The nanobody covered a patch of a bacterial nuclear transport factor 2 family protein formed by a helix, a neighboring strand and a loop. All structures and binding effects described here were predicted by computation, and none was measured.

Target sequence: MLRLQPFWEKRASARDQNTMATEAEKSSIAENFIAALRNRDWKLLHTLFTEDAVWSLPGSSLISGEAQGADAVVVRARLITSYNLTFTLKHILIGQYGVALSLNNTAERDGKILDEHLATVFSLRNGKIARIDTYLSDVDMANAFFV

Starting nanobody: QVQLQESGGGLVQAGGSLRLSCAASGNPGKLKLDGWYRQAPGKERELVASIIRDDFWIYADSVKGRFTISRDNAKNTVYLQMNSLKPEDTAVYYCAALGLKGHTLGSGKRVAKFYWGQGTQVTVSS

The predicted pose of the binder on its target:
């Protein structure tokens, strides 16, 4: 027995299933994150996070530790960019439940050189970043630079 | 618990001046005052000025040349001198700070938490 649904009901049902983040949505979030840092667009950056977002970053520097809440996450980002870093995006890496950036950050400041390779791993919730876990190639270099 | 208290708001005529102060109190651990934000009715909160680093000041384009941020680290106080005020500057002004802790029980993690003041109303009449 063939049961026909009107195409408008079928279209609505398919749209309801799009609540899960797609690969394109994961890529867009990652691209907007790095674009916001490069352009110092703090309003855009804030829209990417859940209100309870957490950013974990290793080390003992001024930018290290667990930033709790979207406001703290955005302040950390603004603090990082105040060191005039060049953010070189190597890859956007798609995960089952999130997305990651493979980056190289470089800077020169007061005779100190930053040349850091890093992974920035986003955990998503409802299409927003709920958690950032940052992995650094040289934690001691970061500790010395971000003072 | 950290408390940030703003003062110096009020009603002023266009072209006038106000000086906002924000003092931190409570048991903050290491506290780093960020600066000032404002929120007009029906609008999103926006950064007005930041002094989170000693050698780096940020001002919103709309206030450059008119507003000056400063701080007194000994008093845990940040100031905003607002000159040549316009009706468009009417908003609730909030100070904000980043609290930094070395450890939490059982984790050994450094924690950074952002604190807001209660806000002070600034109203600029035409």
């Amino acid at each position: 027995m063939l049961r026909l649904q009107p195409f408008w009901e079928k279209r609505a049902s398919a749209r309801d299933q799009n609540t899960m983040a797609t690969e394109a949505e994961k890529s867009s979030i990652a691209e907007n994150f790095i674009a916001a840092l490069r352009n110092r667009d703090w309003k855009l950056l804030h829209t990417l996070f859940t209100e309870d977002a957490v950013w974990s970053l290793p080390g003992s520097s001024l930018i290290s530790g667990e930033a709790q809440g979207a406001d703290a996450v955005v302040v950390r980002a603004r603090l990082i960019t105040s060191y005039n870093l060049t953010f070189t995006l190597k890859h956007i890496l798609i995960g089952q439940y999130g997305v990651a950036l493979s980056l190289n950050n470089t800077a020169e400041r007061d005779g100190k050189i930053l040349d850091e390779h890093l992974a920035t791993v986003f955990s998503l919730r409802n299409g927003k970043i709920a958690r950032i876990d940052t992995y650094l190639s040289d934690v001691d270099m970061a500790n010395a630079f971000f003072v | 618990q950290v408390q940030l208290q703003e003062s110096g708001g009020g009603l002023v005529q266009a072209g006038g001046s106000l000086r906002l102060s924000c003092a931190a109190s409570g048991n903050p651990g290491k506290l780093k005052l960020d600066g000032w934000y404002r929120q007009a009715p029906g609008k999103e909160r926006e950064l007005v000025a930041s002094i989170i680093r000693d050698d780096f000041w940020i001002y919103a384009d709309s206030v450059k040349g008119r507003f000056t941020i400063s701080r007194d680290n000994a008093k845990n106080t940040v100031y905003l001198q607002m000159n040549s005020l316009k009706p468009e500057d009417t908003a609730v002004y909030y100070c904000a700070a980043l609290g930094l802790k070395g450890h939490t029980l059982g984790s050994g993690k450094r924690v950074a938490k952002f604190y807001w003041g209660q806000g002070t109303q600034v109203t600029v009449s035409s």

Residues are numbered sequentially along each chain, without an antibody scheme. Every mutation was in the nanobody, and each mutant was compared with the parent sequence, the best design up to that point.

## I52F + L98I

Ile52 in CDR2 only grazed target Val75 and Leu79, as Leu98 in CDR3 did target Ala72 and Val75. The pair was strongly disfavored by the calculation and discarded. No reliable binding mode emerged, and this mutant alone could not show which mutation was responsible.

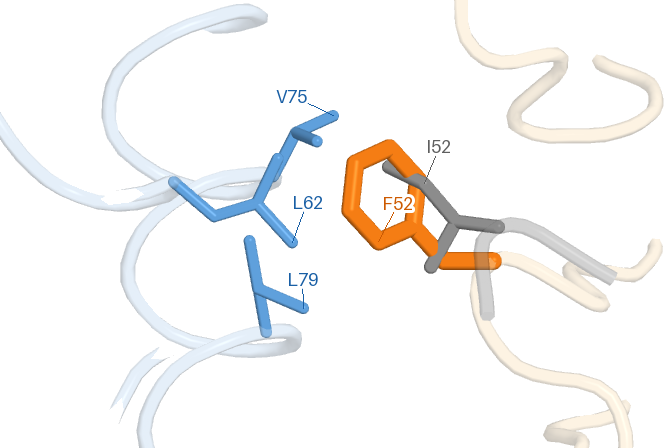
I52F near target Leu62, Val75 and Leu79, with the old side chain gray, the new one orange and target residues blue. Each close-up shows one of several predicted models, with close polar atoms joined by dashes; only those that persist from model to model count as bonds in the text.

## D34N

Asp34 in CDR1 formed a salt bridge with target Arg78. Its replacement was a predicted loss. Asn34 held no stable target contact, and target Leu79 lay against nanobody Ile52 instead of Arg53. Asparagine has nearly the same shape as aspartate, so the missing charge was the likely cause.

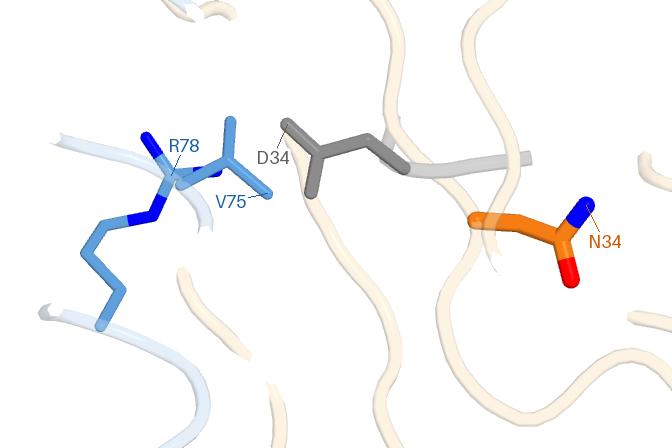
D34N near target Val75 and Arg78.

## F114R

Phe114 in CDR3 rested against target Asp71, Ala72 and Val75. The mutant was inferior by the score and could not be placed with confidence. Although arginine might have paired with Asp71, a charged group probably suited the nonpolar alanine and valine poorly.

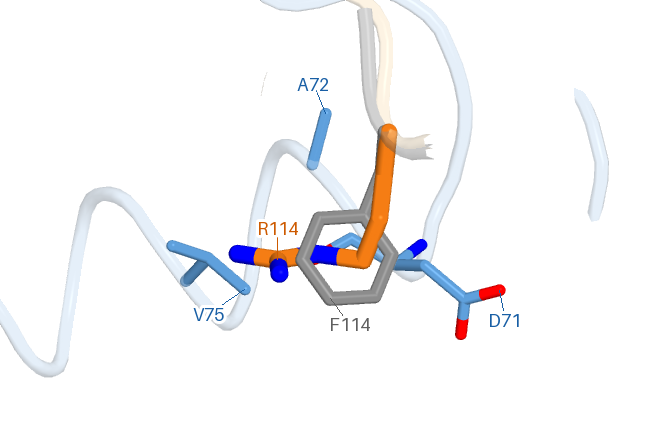
F114R overlaid on the parent's pose, near target Asp71, Ala72 and Val75.

## R53Y

Arg53 in CDR2 lay along target Leu79, Ser82 and Tyr83 and hydrogen-bonded to the side chain and backbone of Ser82, close to the like charge of target Arg109. Tyrosine was expected to hurt badly. The model found no dependable pose, perhaps because a rigid ring could not reproduce arginine's flexible reach and hydrogen bonds.

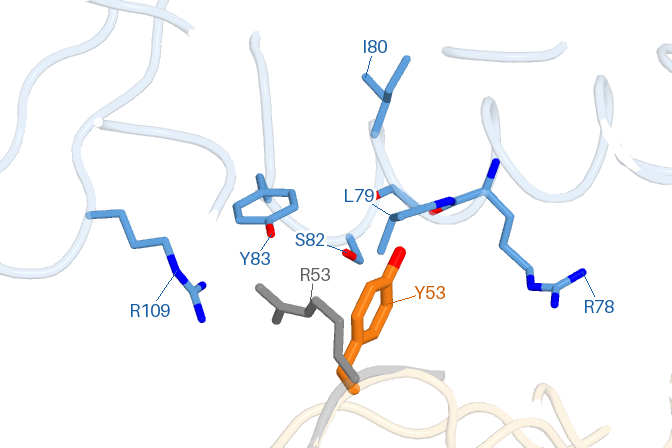
R53Y overlaid on the parent's pose, near target Leu79, Ser82, Tyr83 and Arg109.

## S50K

Ser50 in CDR2 hydrogen-bonded to target Arg78. Lysine brought a large predicted loss and left the complex uncertain. A long, positive side chain would plausibly both crowd and repel that arginine.

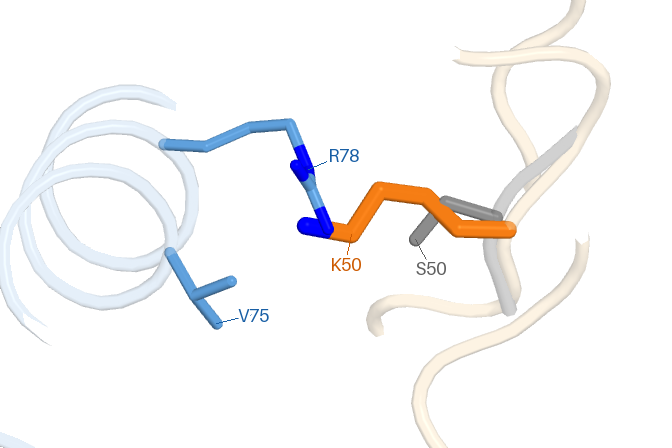
S50K overlaid on the parent's pose, near target Val75 and Arg78.

## D34S

This mutation put a small hydroxyl in place of the carboxylate that paired with target Arg78. The calculation disfavored it heavily and gave no trustworthy pose. Serine, short and neutral, presumably could not substitute for the salt bridge.

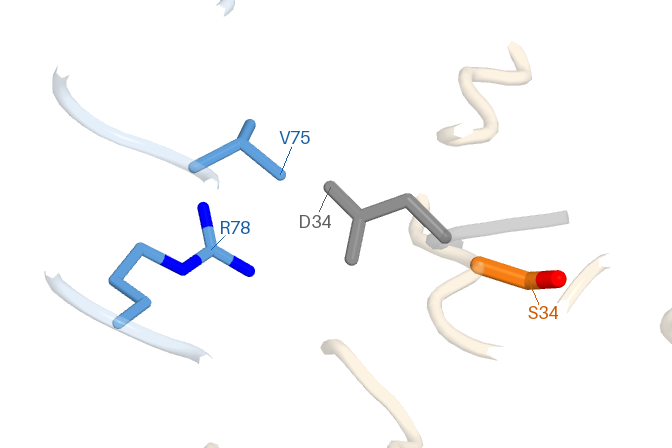
D34S near target Val75 and Arg78.

## R110Y

Arg110 in CDR3 hydrogen-bonded to the backbone of target Ser60 and Ser61, and its own backbone paired with that of target Glu66. The mutant was about level by the score, so the parent sequence stayed. Tyr110 kept only the Glu66 bond, while nanobody Asp55 came near the like-charged target Asp110. The bonds to the serines appeared dispensable.

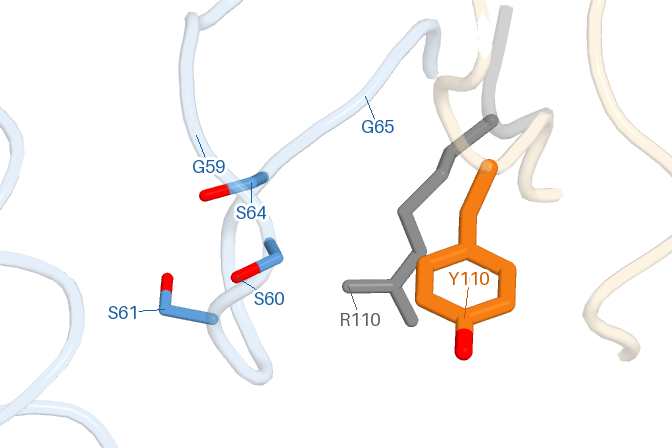
R110Y near target Ser60, Ser61 and Gly65.

## R110S

The same arginine, which reached target Ser60 and Ser61, was shortened to serine. The calculation was again indifferent, and the mutation was not kept. Ser110 retained the backbone bond to target Glu66. With both a large and a small replacement tolerated, this position seemed to work mainly through its main chain.

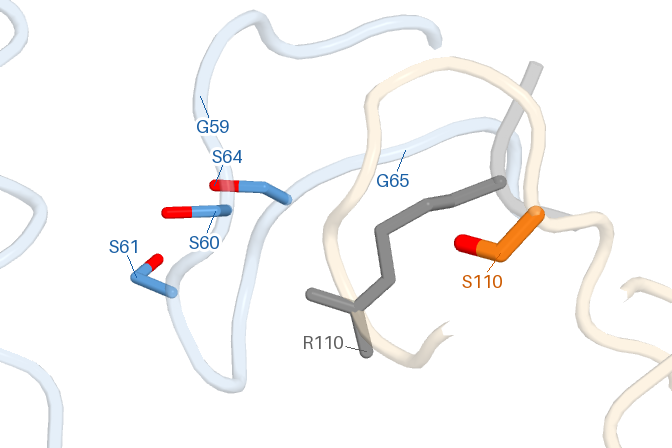
R110S near target Ser60, Ser61 and Gly65.

## A112S

Ala112 in CDR3 made backbone-to-backbone hydrogen bonds with target Glu66 and Gln68 and touched target Ala67. Serine was favored by the calculation, and the mutant became the parent sequence. Both bonds survived, the Ala67 contact disappeared, and nanobody Leu98 settled against target Ala72. The hydroxyl showed no target bond of its own, so a small shift of CDR3 may have been the reason.

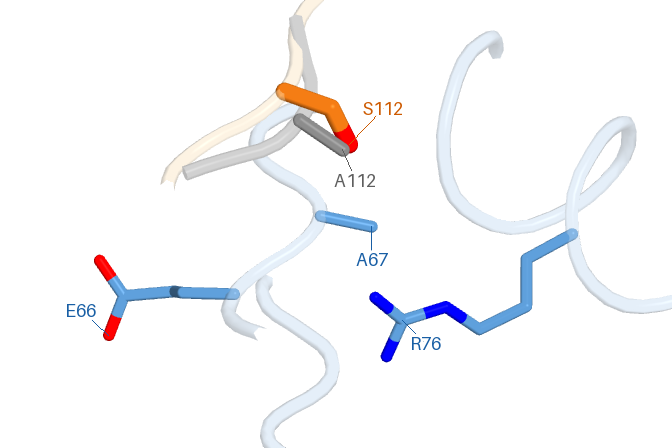
A112S near target Glu66, Ala67 and Arg76.

## D34F

An aromatic ring replaced Asp34, the salt-bridge partner of target Arg78. The predicted loss was large, with no credible placement of the nanobody. Rings can stack on arginine, but here that apparently could not make up for the lost charge.

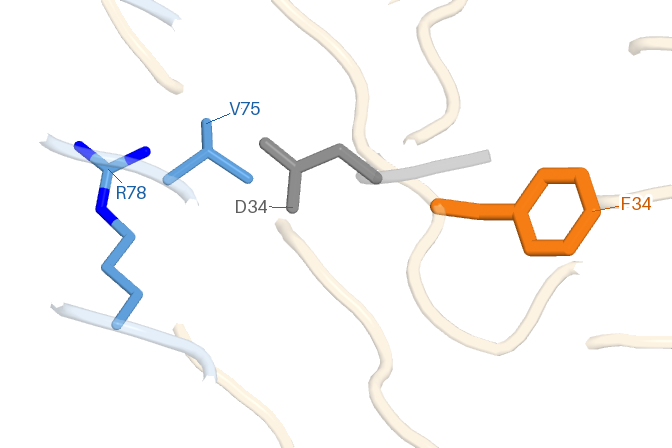
D34F near target Val75 and Arg78.

## F56I

Phe56 in CDR2 leaned on target Ser82. Isoleucine gave a predicted gain and joined A112S in the parent sequence. Ile56 still touched Ser82, while Ile52 took over from nanobody Ile58 in packing against target Arg78. The smaller side chain may have let CDR2 sit better on the helix.

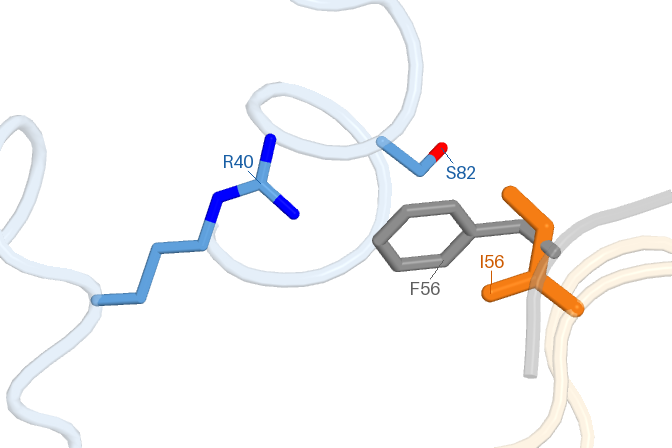
F56I near target Arg40 and Ser82.

## D34H

Histidine took the place of the aspartate facing target Arg78. This mutant was far inferior by the score, and its binding mode was unresolved. Histidine can hydrogen-bond but, like the other replacements at this position, lacks a negative charge, the likeliest common cause.

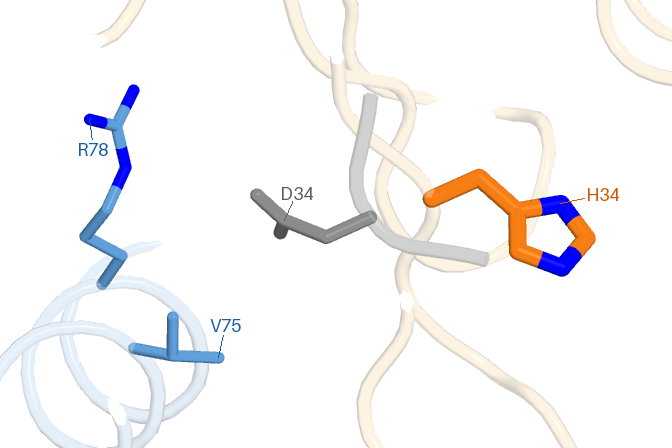
D34H near target Val75 and Arg78.

## R110K + F114L

In the parent sequence, Arg110 bonded to the backbone of target Ser61 and Glu66, and Phe114 covered target Asp71, Ala72 and Val75. Together the mutations were expected to help, and both were carried forward. Lys110 kept both bonds, and Leu114 touched Asp71 and Val75 but not Ala72. Nanobody Leu98 also left Ala72, and nanobody Lys113 left target Gln68. These contacts did not explain the gain, and neither mutation could be credited alone.

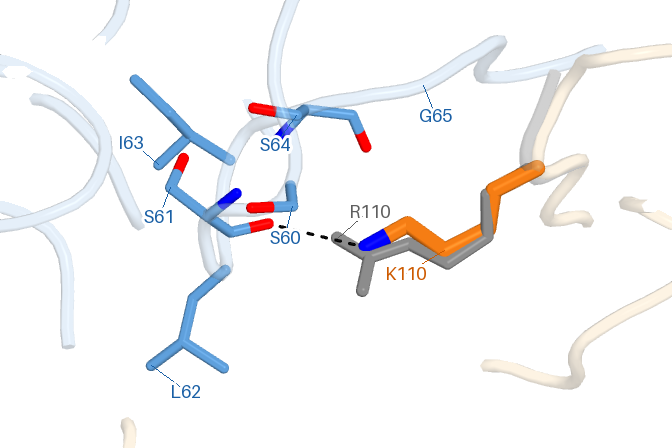
R110K near target Ser60, Ser61 and Leu62.

## R53P

Arg53 now lay against target Leu62, Leu79 and Tyr83 and hydrogen-bonded to target Ser82, still near target Arg109. Proline was sharply disfavored by the calculation. It retained only the Leu79 contact. New contacts from nanobody Lys32, Ser50 and Leu114, to target Leu62, Arg78 and Ala72 respectively, did not compensate. As with tyrosine, losing arginine's long, hydrogen-bonding side chain was the probable cost, and proline may also have strained the loop.

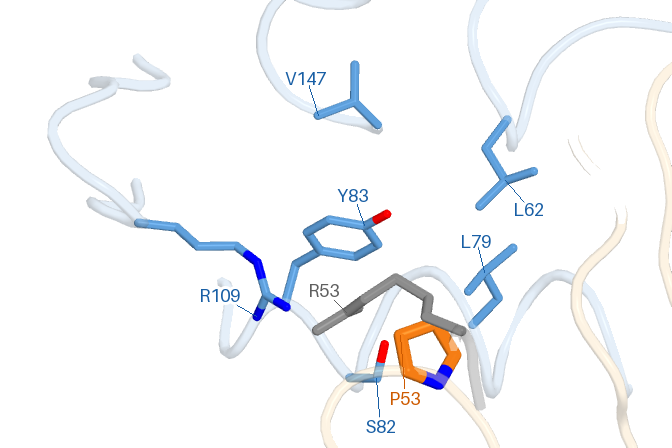
R53P near target Leu62, Leu79, Ser82 and Tyr83.

## D34S + K110R

Asp34 still paired with target Arg78, and Lys110 bonded to the backbone of target Ser61 and Glu66. Changing both produced a large predicted loss and no convincing pose. D34S had done the same alone in an earlier parent, so it was probably sufficient, and little could be inferred about restoring Arg110.

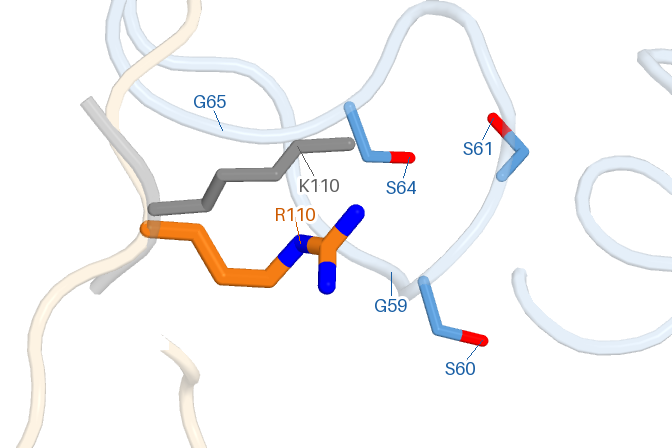
K110R near target Ser60, Ser61 and Gly65.

## I52F

Ile52 by now nestled against target Arg78, Leu79 and Ser82. Phenylalanine was expected to hurt severely. The ring touched target Val75 and Leu79, and nanobody Ser50 bonded to Arg78. Nanobody Arg53 gave up Leu79 and its Ser82 bond for hydrogen bonds to target Tyr83 and the backbone of target Val147. The added bulk seemingly displaced CDR2, which may also have contributed to the result for I52F + L98I.

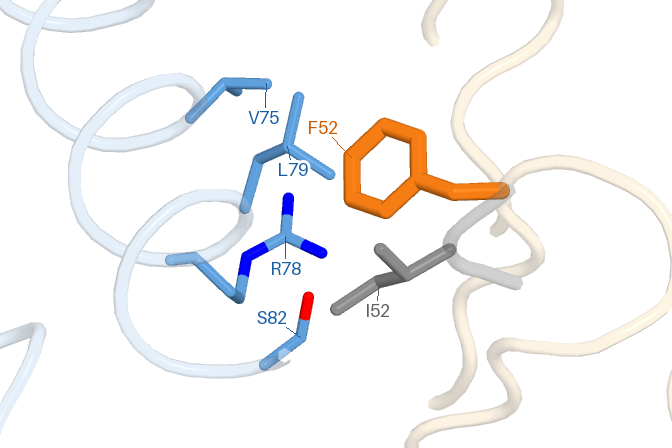
I52F near target Val75, Arg78, Leu79 and Ser82.

## What the predictions favored

The best design carried F56I + R110K + A112S + F114L. It was far superior to the starting nanobody by the score, with a confidently predicted interface.

Final nanobody: QVQLQESGGGLVQAGGSLRLSCAASGNPGKLKLDGWYRQAPGKERELVASIIRDDIWIYADSVKGRFTISRDNAKNTVYLQMNSLKPEDTAVYYCAALGLKGHTLGSGKKVSKLYWGQGTQVTVSS

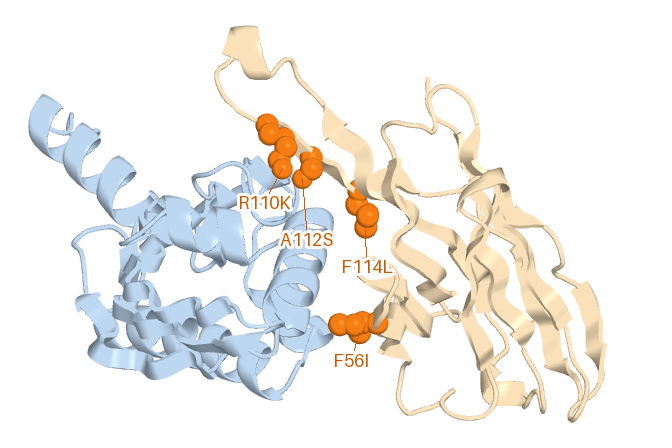
The final complex, with the target pale blue, the nanobody pale orange and the side chains that differ from the start as orange spheres.

On the target helix, the predictions favored a negative charge facing Arg78, supplied by nanobody Asp34 and flanked by Tyr37 and Leu47. Around target Leu79, Ser82 and Tyr83, they favored isoleucine at nanobody positions 52 and 56, and the long, hydrogen-bonding Arg53 despite the nearby positive charge. Target Asp71 and Val75 accepted a nonpolar phenylalanine or leucine at 114, with nanobody Trp116 also bonding to Asp71.

Along the target strand, the modelled interface used backbone bonds from nanobody positions 110 and 112 to Glu66 and Gln68, alongside a salt bridge from nanobody Lys109 to Glu66. Position 110 tolerated varied side chains, and serine was preferred to alanine at 112.

The calculations argued against removing the charge at nanobody position 34, placing lysine at 50 or arginine at 114, enlarging Ile52 to phenylalanine, and exchanging Arg53 for tyrosine or proline.